The starting design is a 69-residue minibinder that lies against hydrogenase maturation factor HypA from Chloroflexota, mainly through its first and fourth helices.

Target sequence: MHELGITENIVNIALDKAKEVQASKITKINLVIGELSGFVPDCIQFYFDFLSKDSIAEGASLHFELAPAQFRCRSCSTVFCPQNTIWTCPKCQSQSVEIAGGRELYIESIEAK

Starting design: NPKGAHYNEAEVMEMIIDIQGKSPDEIKEYFREHGISEEQQERALEILENADGLTPIELVKAMAKVFNQ

All structures and outcomes here come from computation, and none has been measured in an assay.

On binder helix 1, M13 and I17 cover a nonpolar patch formed by target L36, A69, F71, W87, V97 and I99, while binder E14 forms a salt bridge with target R103. Just past that helix, binder Q20 hydrogen bonds to the target backbone at W87 and Q95. Binder helix 4 meets target E35 and the target loop running from P82 to W87. Each candidate makes its swaps in the parent sequence, the best binder up to that point.

The first candidate carries I17->R and V60->M. Of the two, parent and candidate, the better predicted binder is the parent. Binder I17 lies against target F71, W87 and V97, and binder V60 against target W87, but the candidate cannot be placed reliably. A charge among nonpolar groups is a plausible cause, although either swap could contribute.

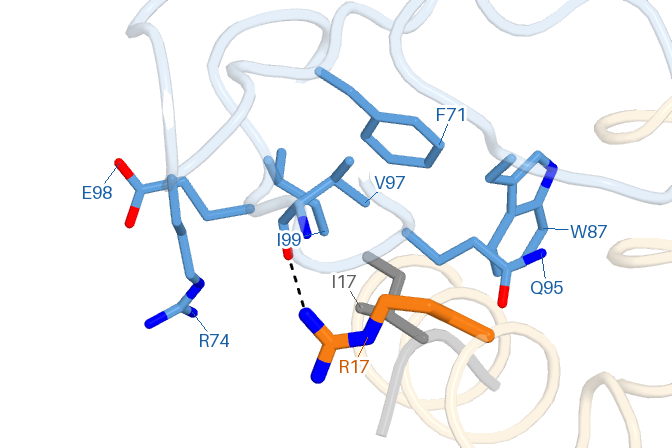
I17->R near target F71, W87 and V97, with the old side chain in gray, the new one in orange and target residues in blue. These views use one predicted model apiece and draw its polar contacts as dashes; the description keeps to bonds found in a majority of the models.

The thing to know about M13->H with I17->W is that the pair weakens the predicted interaction. Both parent residues on helix 1 meet target F71 and W87, and no dependable arrangement emerges once they are replaced. Histidine may be too polar for this patch, or tryptophan too bulky.

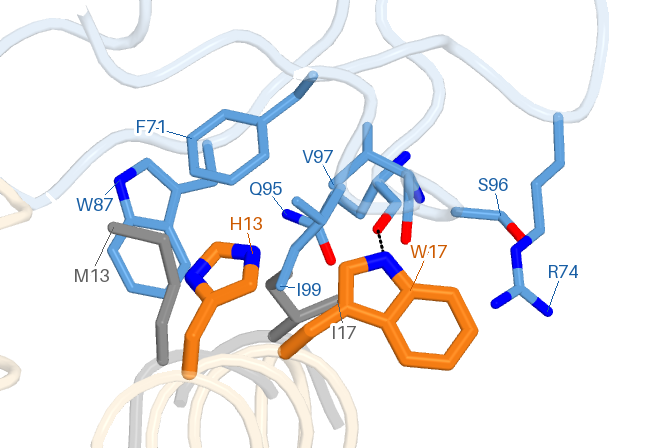
M13->H and I17->W with target F71, W87, V97 and I99.

With M13->L and I17->W, predicted affinity sinks below that of the parent sequence. The binding geometry is again uncertain, even though leucine keeps binder position 13 nonpolar. Suspicion falls on the shared tryptophan, but leucine may also lack the reach of methionine across target L36, A69 and I99.

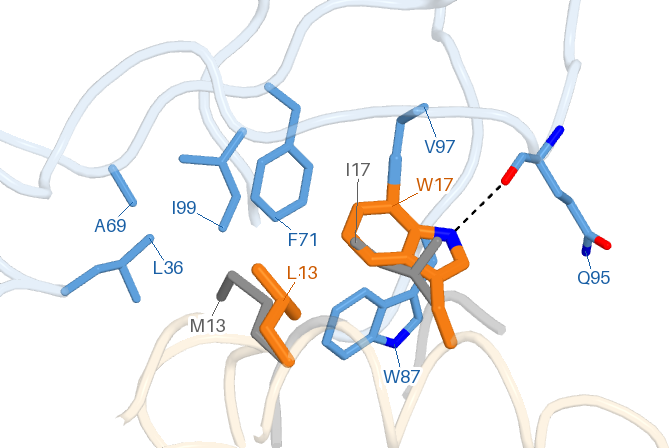
M13->L and I17->W with target L36, A69, F71, W87 and I99.

The E14->W, L54->S candidate is built from the same parent and is modelled as the weaker binder. Binder E14 touches target I99 and pairs with target R103, whereas binder L54, in a loop, only grazes target T85. The new contacts are unresolved, but tryptophan cannot form the salt bridge, which may account for the decline.

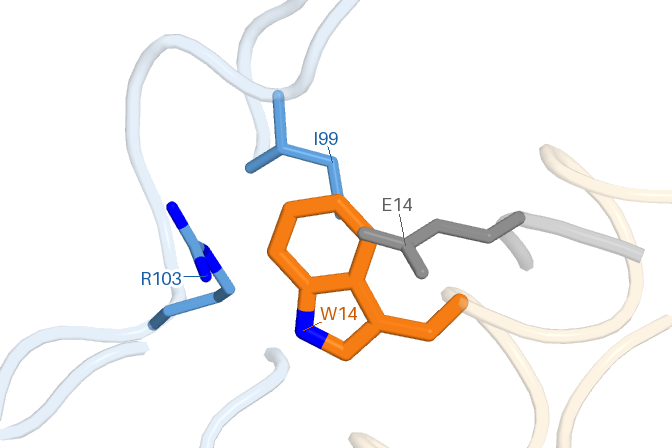
E14->W with target I99 and R103.

The model suggests that E9->L leaves affinity much higher than before. On binder helix 1, E9 hardly reaches target E35 and L36, while the new leucine rests against target L36. The gain probably comes from adding nonpolar contact and removing a negative charge near target E35. This swap is carried forward in the parent sequence.

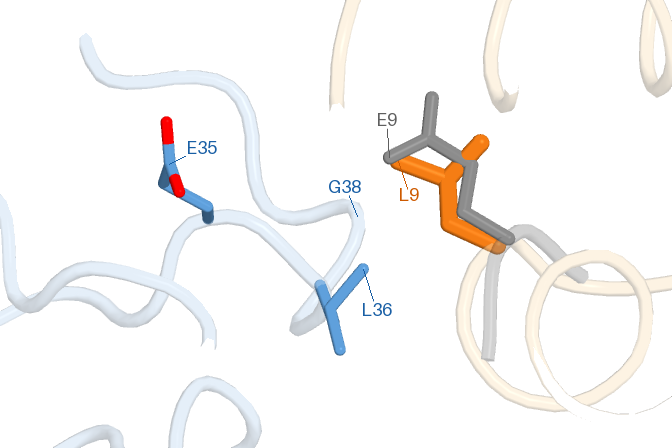
E9->L with target E35, L36 and G38.

The Q20->F, L54->T candidate is expected to bind far worse. Phenylalanine touches target W87 and Q95 but cannot make the hydrogen bond from glutamine to the target W87 backbone. Threonine only skims target N84 and T85. Binder A51 and L59 also leave target T85, and binder M13 leaves target A69. The missing hydrogen bond is a likely contributor, though the two swaps are not separated.

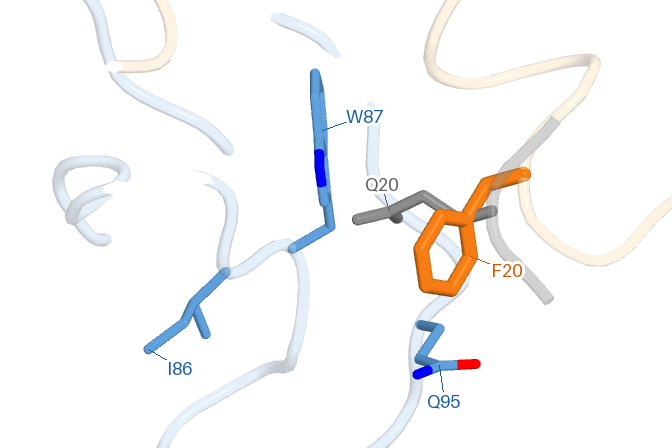
Q20->F with target I86, W87 and Q95.

Between the parent sequence and the E14->P, P56->I candidate, the parent is by far the better predicted binder. Binder P56, on helix 4, fits against target P82, Q83, N84 and W87, and the candidate has no trustworthy placement. Isoleucine may spoil that fit, while proline at binder position 14 removes the salt bridge and could distort helix 1.

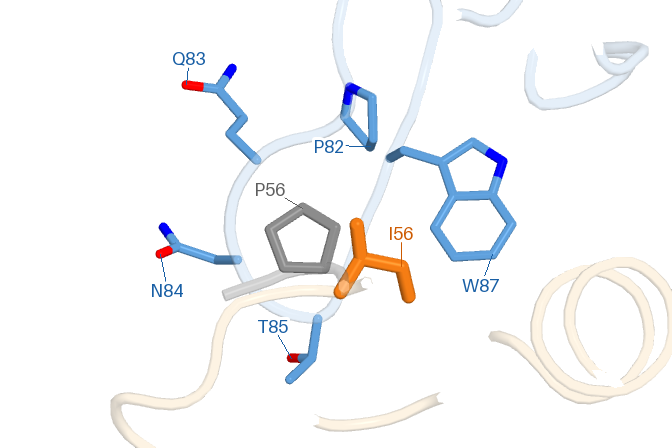
P56->I with target P82, Q83, N84 and W87.

The point about P56->M with I57->K is that together they greatly weaken the modelled interaction. Binder I57 lies against target E35, where lysine could in principle form an ion pair, but the complex is too uncertain to show one. Losing the compact proline beside the target loop may be a cost shared with the previous candidate.

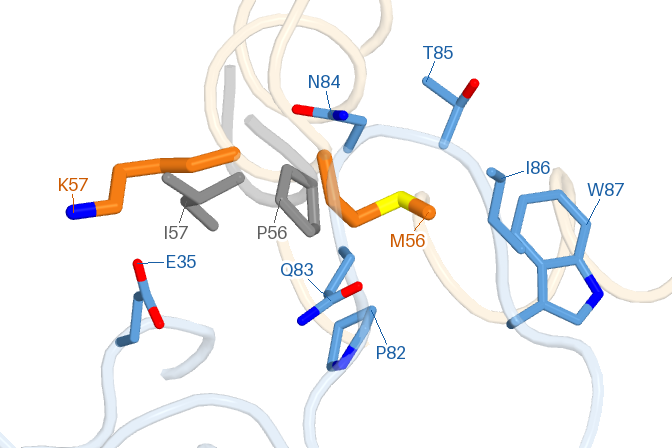
P56->M and I57->K with target E35, P82, Q83, N84 and W87.

For I17->Y with V60->I, computed affinity falls far below that of the parent sequence. Both swaps enlarge side chains that meet target W87, and no clear binding mode results. Crowding around that ring is a reasonable inference, in keeping with the other large replacements for binder I17.

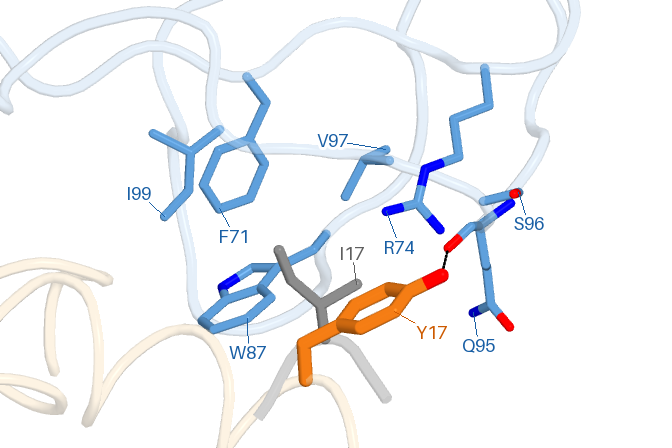
I17->Y with target F71, W87 and V97.

The Q20->D candidate differs from the parent by a single swap and is predicted to be much the weaker binder. Aspartate still touches target W87 but loses the hydrogen bond to its backbone. Binder L9 gains target G38, while binder M13, A51 and P56 lose target A69, T85 and W87, respectively. Neither aspartate nor phenylalanine has a side-chain donor, which suggests that this position needs the glutamine amide.

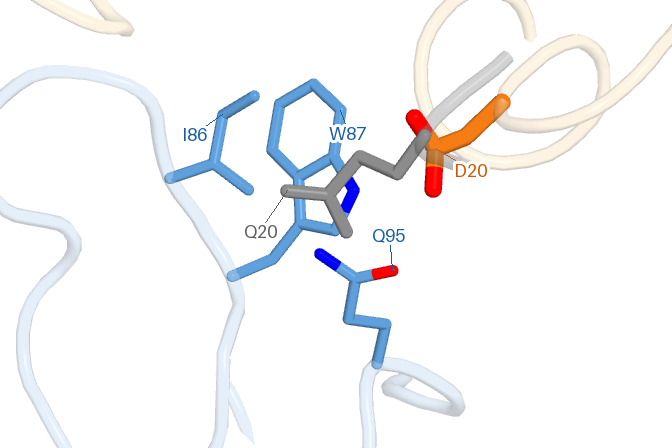
Q20->D with target I86, W87 and Q95.

According to the model, I57->M with L59->F leaves affinity higher than before. On helix 4, methionine keeps the contact with target E35 and extends to target L36, while phenylalanine keeps target T85 and adds target W87. This wider nonpolar coverage appears to outweigh binder M13 parting from target A69 and binder P56 from target W87. Neither swap can be credited alone, and both enter the parent sequence.

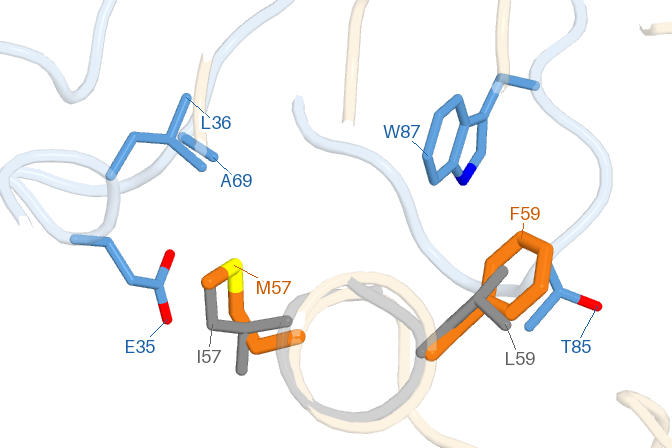
I57->M and L59->F with target E35, L36, T85 and W87.

The L54->Y, P56->K candidate binds far worse in the prediction. Tyrosine, like leucine, only brushes target T85. Lysine forms a salt bridge with target E35 and retains target P82, but gives up target Q83 and N84. Binder M13 regains target A69, and binder A51 trades its packing against target T85 for a backbone hydrogen bond. These gains apparently do not replace the fit of proline against the loop, although tyrosine may carry its own cost.

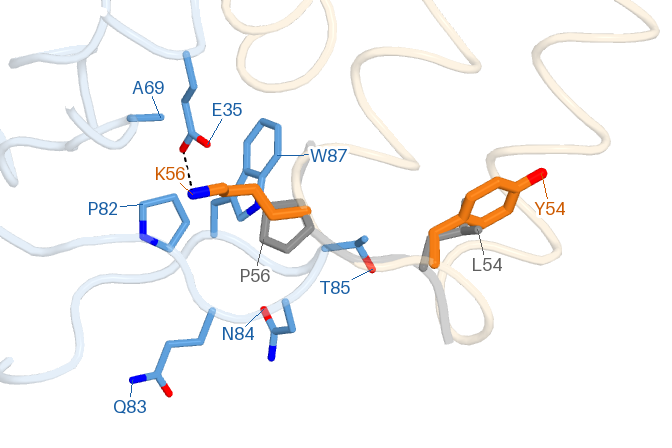
P56->K and L54->Y with target E35, P82, Q83, N84 and T85.

Of the parent sequence and the A10->L, L54->V candidate, the parent is expected to bind much better. Binder A10 touches target R103, and leucine there also reaches target I99, while valine stays marginal at target T85. Binder Q20 gains a hydrogen bond to the target Q95 backbone, but binder E14 loses its salt bridge and binder L9 leaves target L36. The larger residue at position 10 may be displacing its neighbors on helix 1.

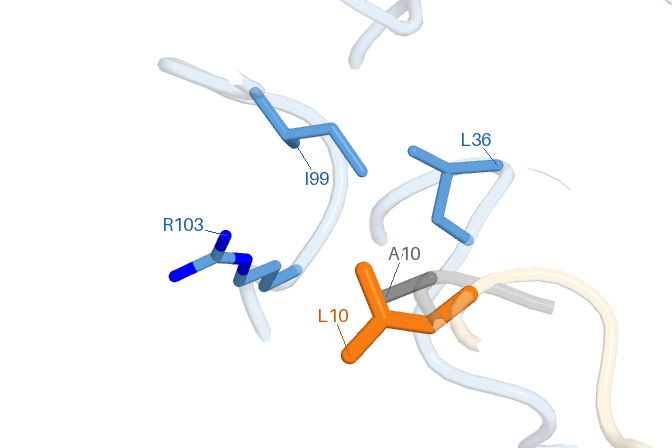
A10->L with target L36, I99 and R103.

The thing to know about I17->M is that it sharply weakens the predicted interaction. Methionine keeps the contacts with target F71, W87 and V97 and adds target I99, so the contacts do not explain the result. The site may prefer the compact, branched shape of isoleucine, since every replacement tried there is longer or bulkier.

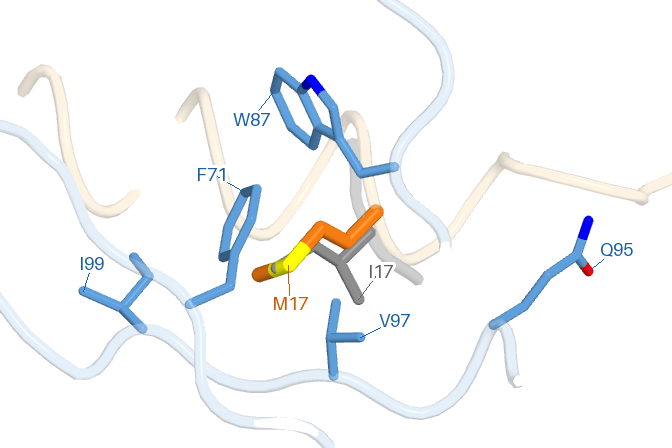
I17->M with target F71, W87, V97 and I99.

With I16->L and I19->V, both on helix 1, predicted affinity rises above that of the parent sequence. Binder position 16 meets target W87 before and after, and binder position 19 has no stable target contact in either case. Elsewhere, binder M13 recovers target A69 and binder Q20 settles against target Q95. A subtle reseating of the helix could explain the gain, and both swaps are kept.

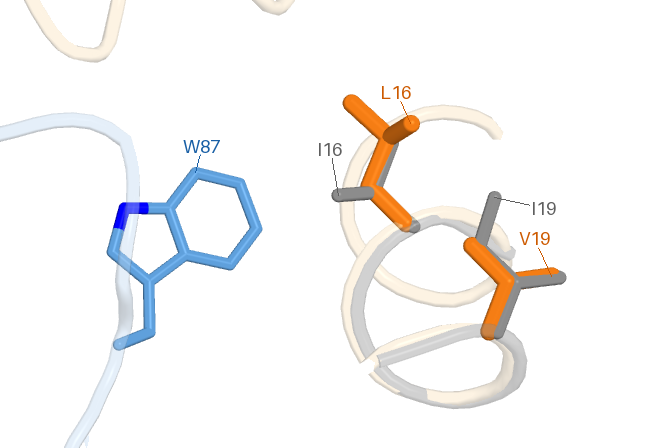
I16->L and I19->V with target W87.

The M13->E, F59->L candidate is built from this updated parent and is modelled as a far weaker binder. Glutamate hydrogen bonds to target W87 and keeps the methionine contacts except target A69, while leucine still meets target T85 and W87. Binder A51, P56 and V60 lose target T85, Q83 and W87, respectively. Burying a carboxylate in the nonpolar patch is probably costly, and removing the aromatic ring may add to the loss.

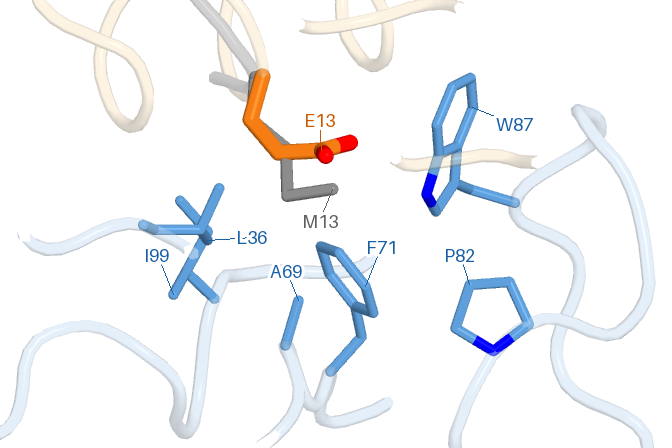
M13->E with target L36, A69, F71, W87 and I99.

The best design overall carries E9->L, I16->L, I19->V, I57->M and L59->F. It has a confidently modelled interface and is predicted to bind far better than the starting design.

Final design: NPKGAHYNLAEVMEMLIDVQGKSPDEIKEYFREHGISEEQQERALEILENADGLTPMEFVKAMAKVFNQ

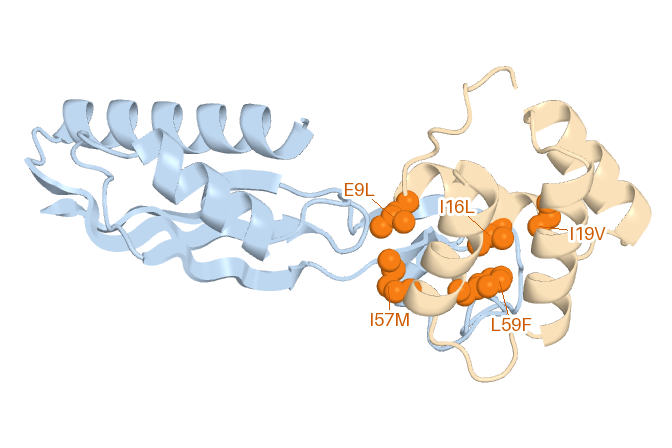
The whole final complex, with the target in pale blue, the binder in pale orange and the side chains that differ from the start as orange spheres.

The predictions favor a binder that surrounds target W87 and covers the adjoining patch with closely fitting nonpolar side chains. On helix 1, that means methionine at 13, isoleucine at 17, and leucine in place of an acid at 9, beside target E35 and L36. Leucine at binder position 16 is favored together with valine at 19. On helix 4, the preferred set is proline at 56 against the target loop, methionine at 57 paired with phenylalanine at 59, and valine at 60.

Around this core, the predictions favor keeping the hydrogen bond from binder Q20 to the target W87 backbone and the salt bridge from binder E14 to target R103, with a small residue at binder position 10. They disfavor a longer side chain at binder position 17 and an acid at 20. On the less direct evidence of paired swaps, they also argue against putting a charge in the nonpolar patch or replacing binder P56, even where the new side chain gains a polar contact.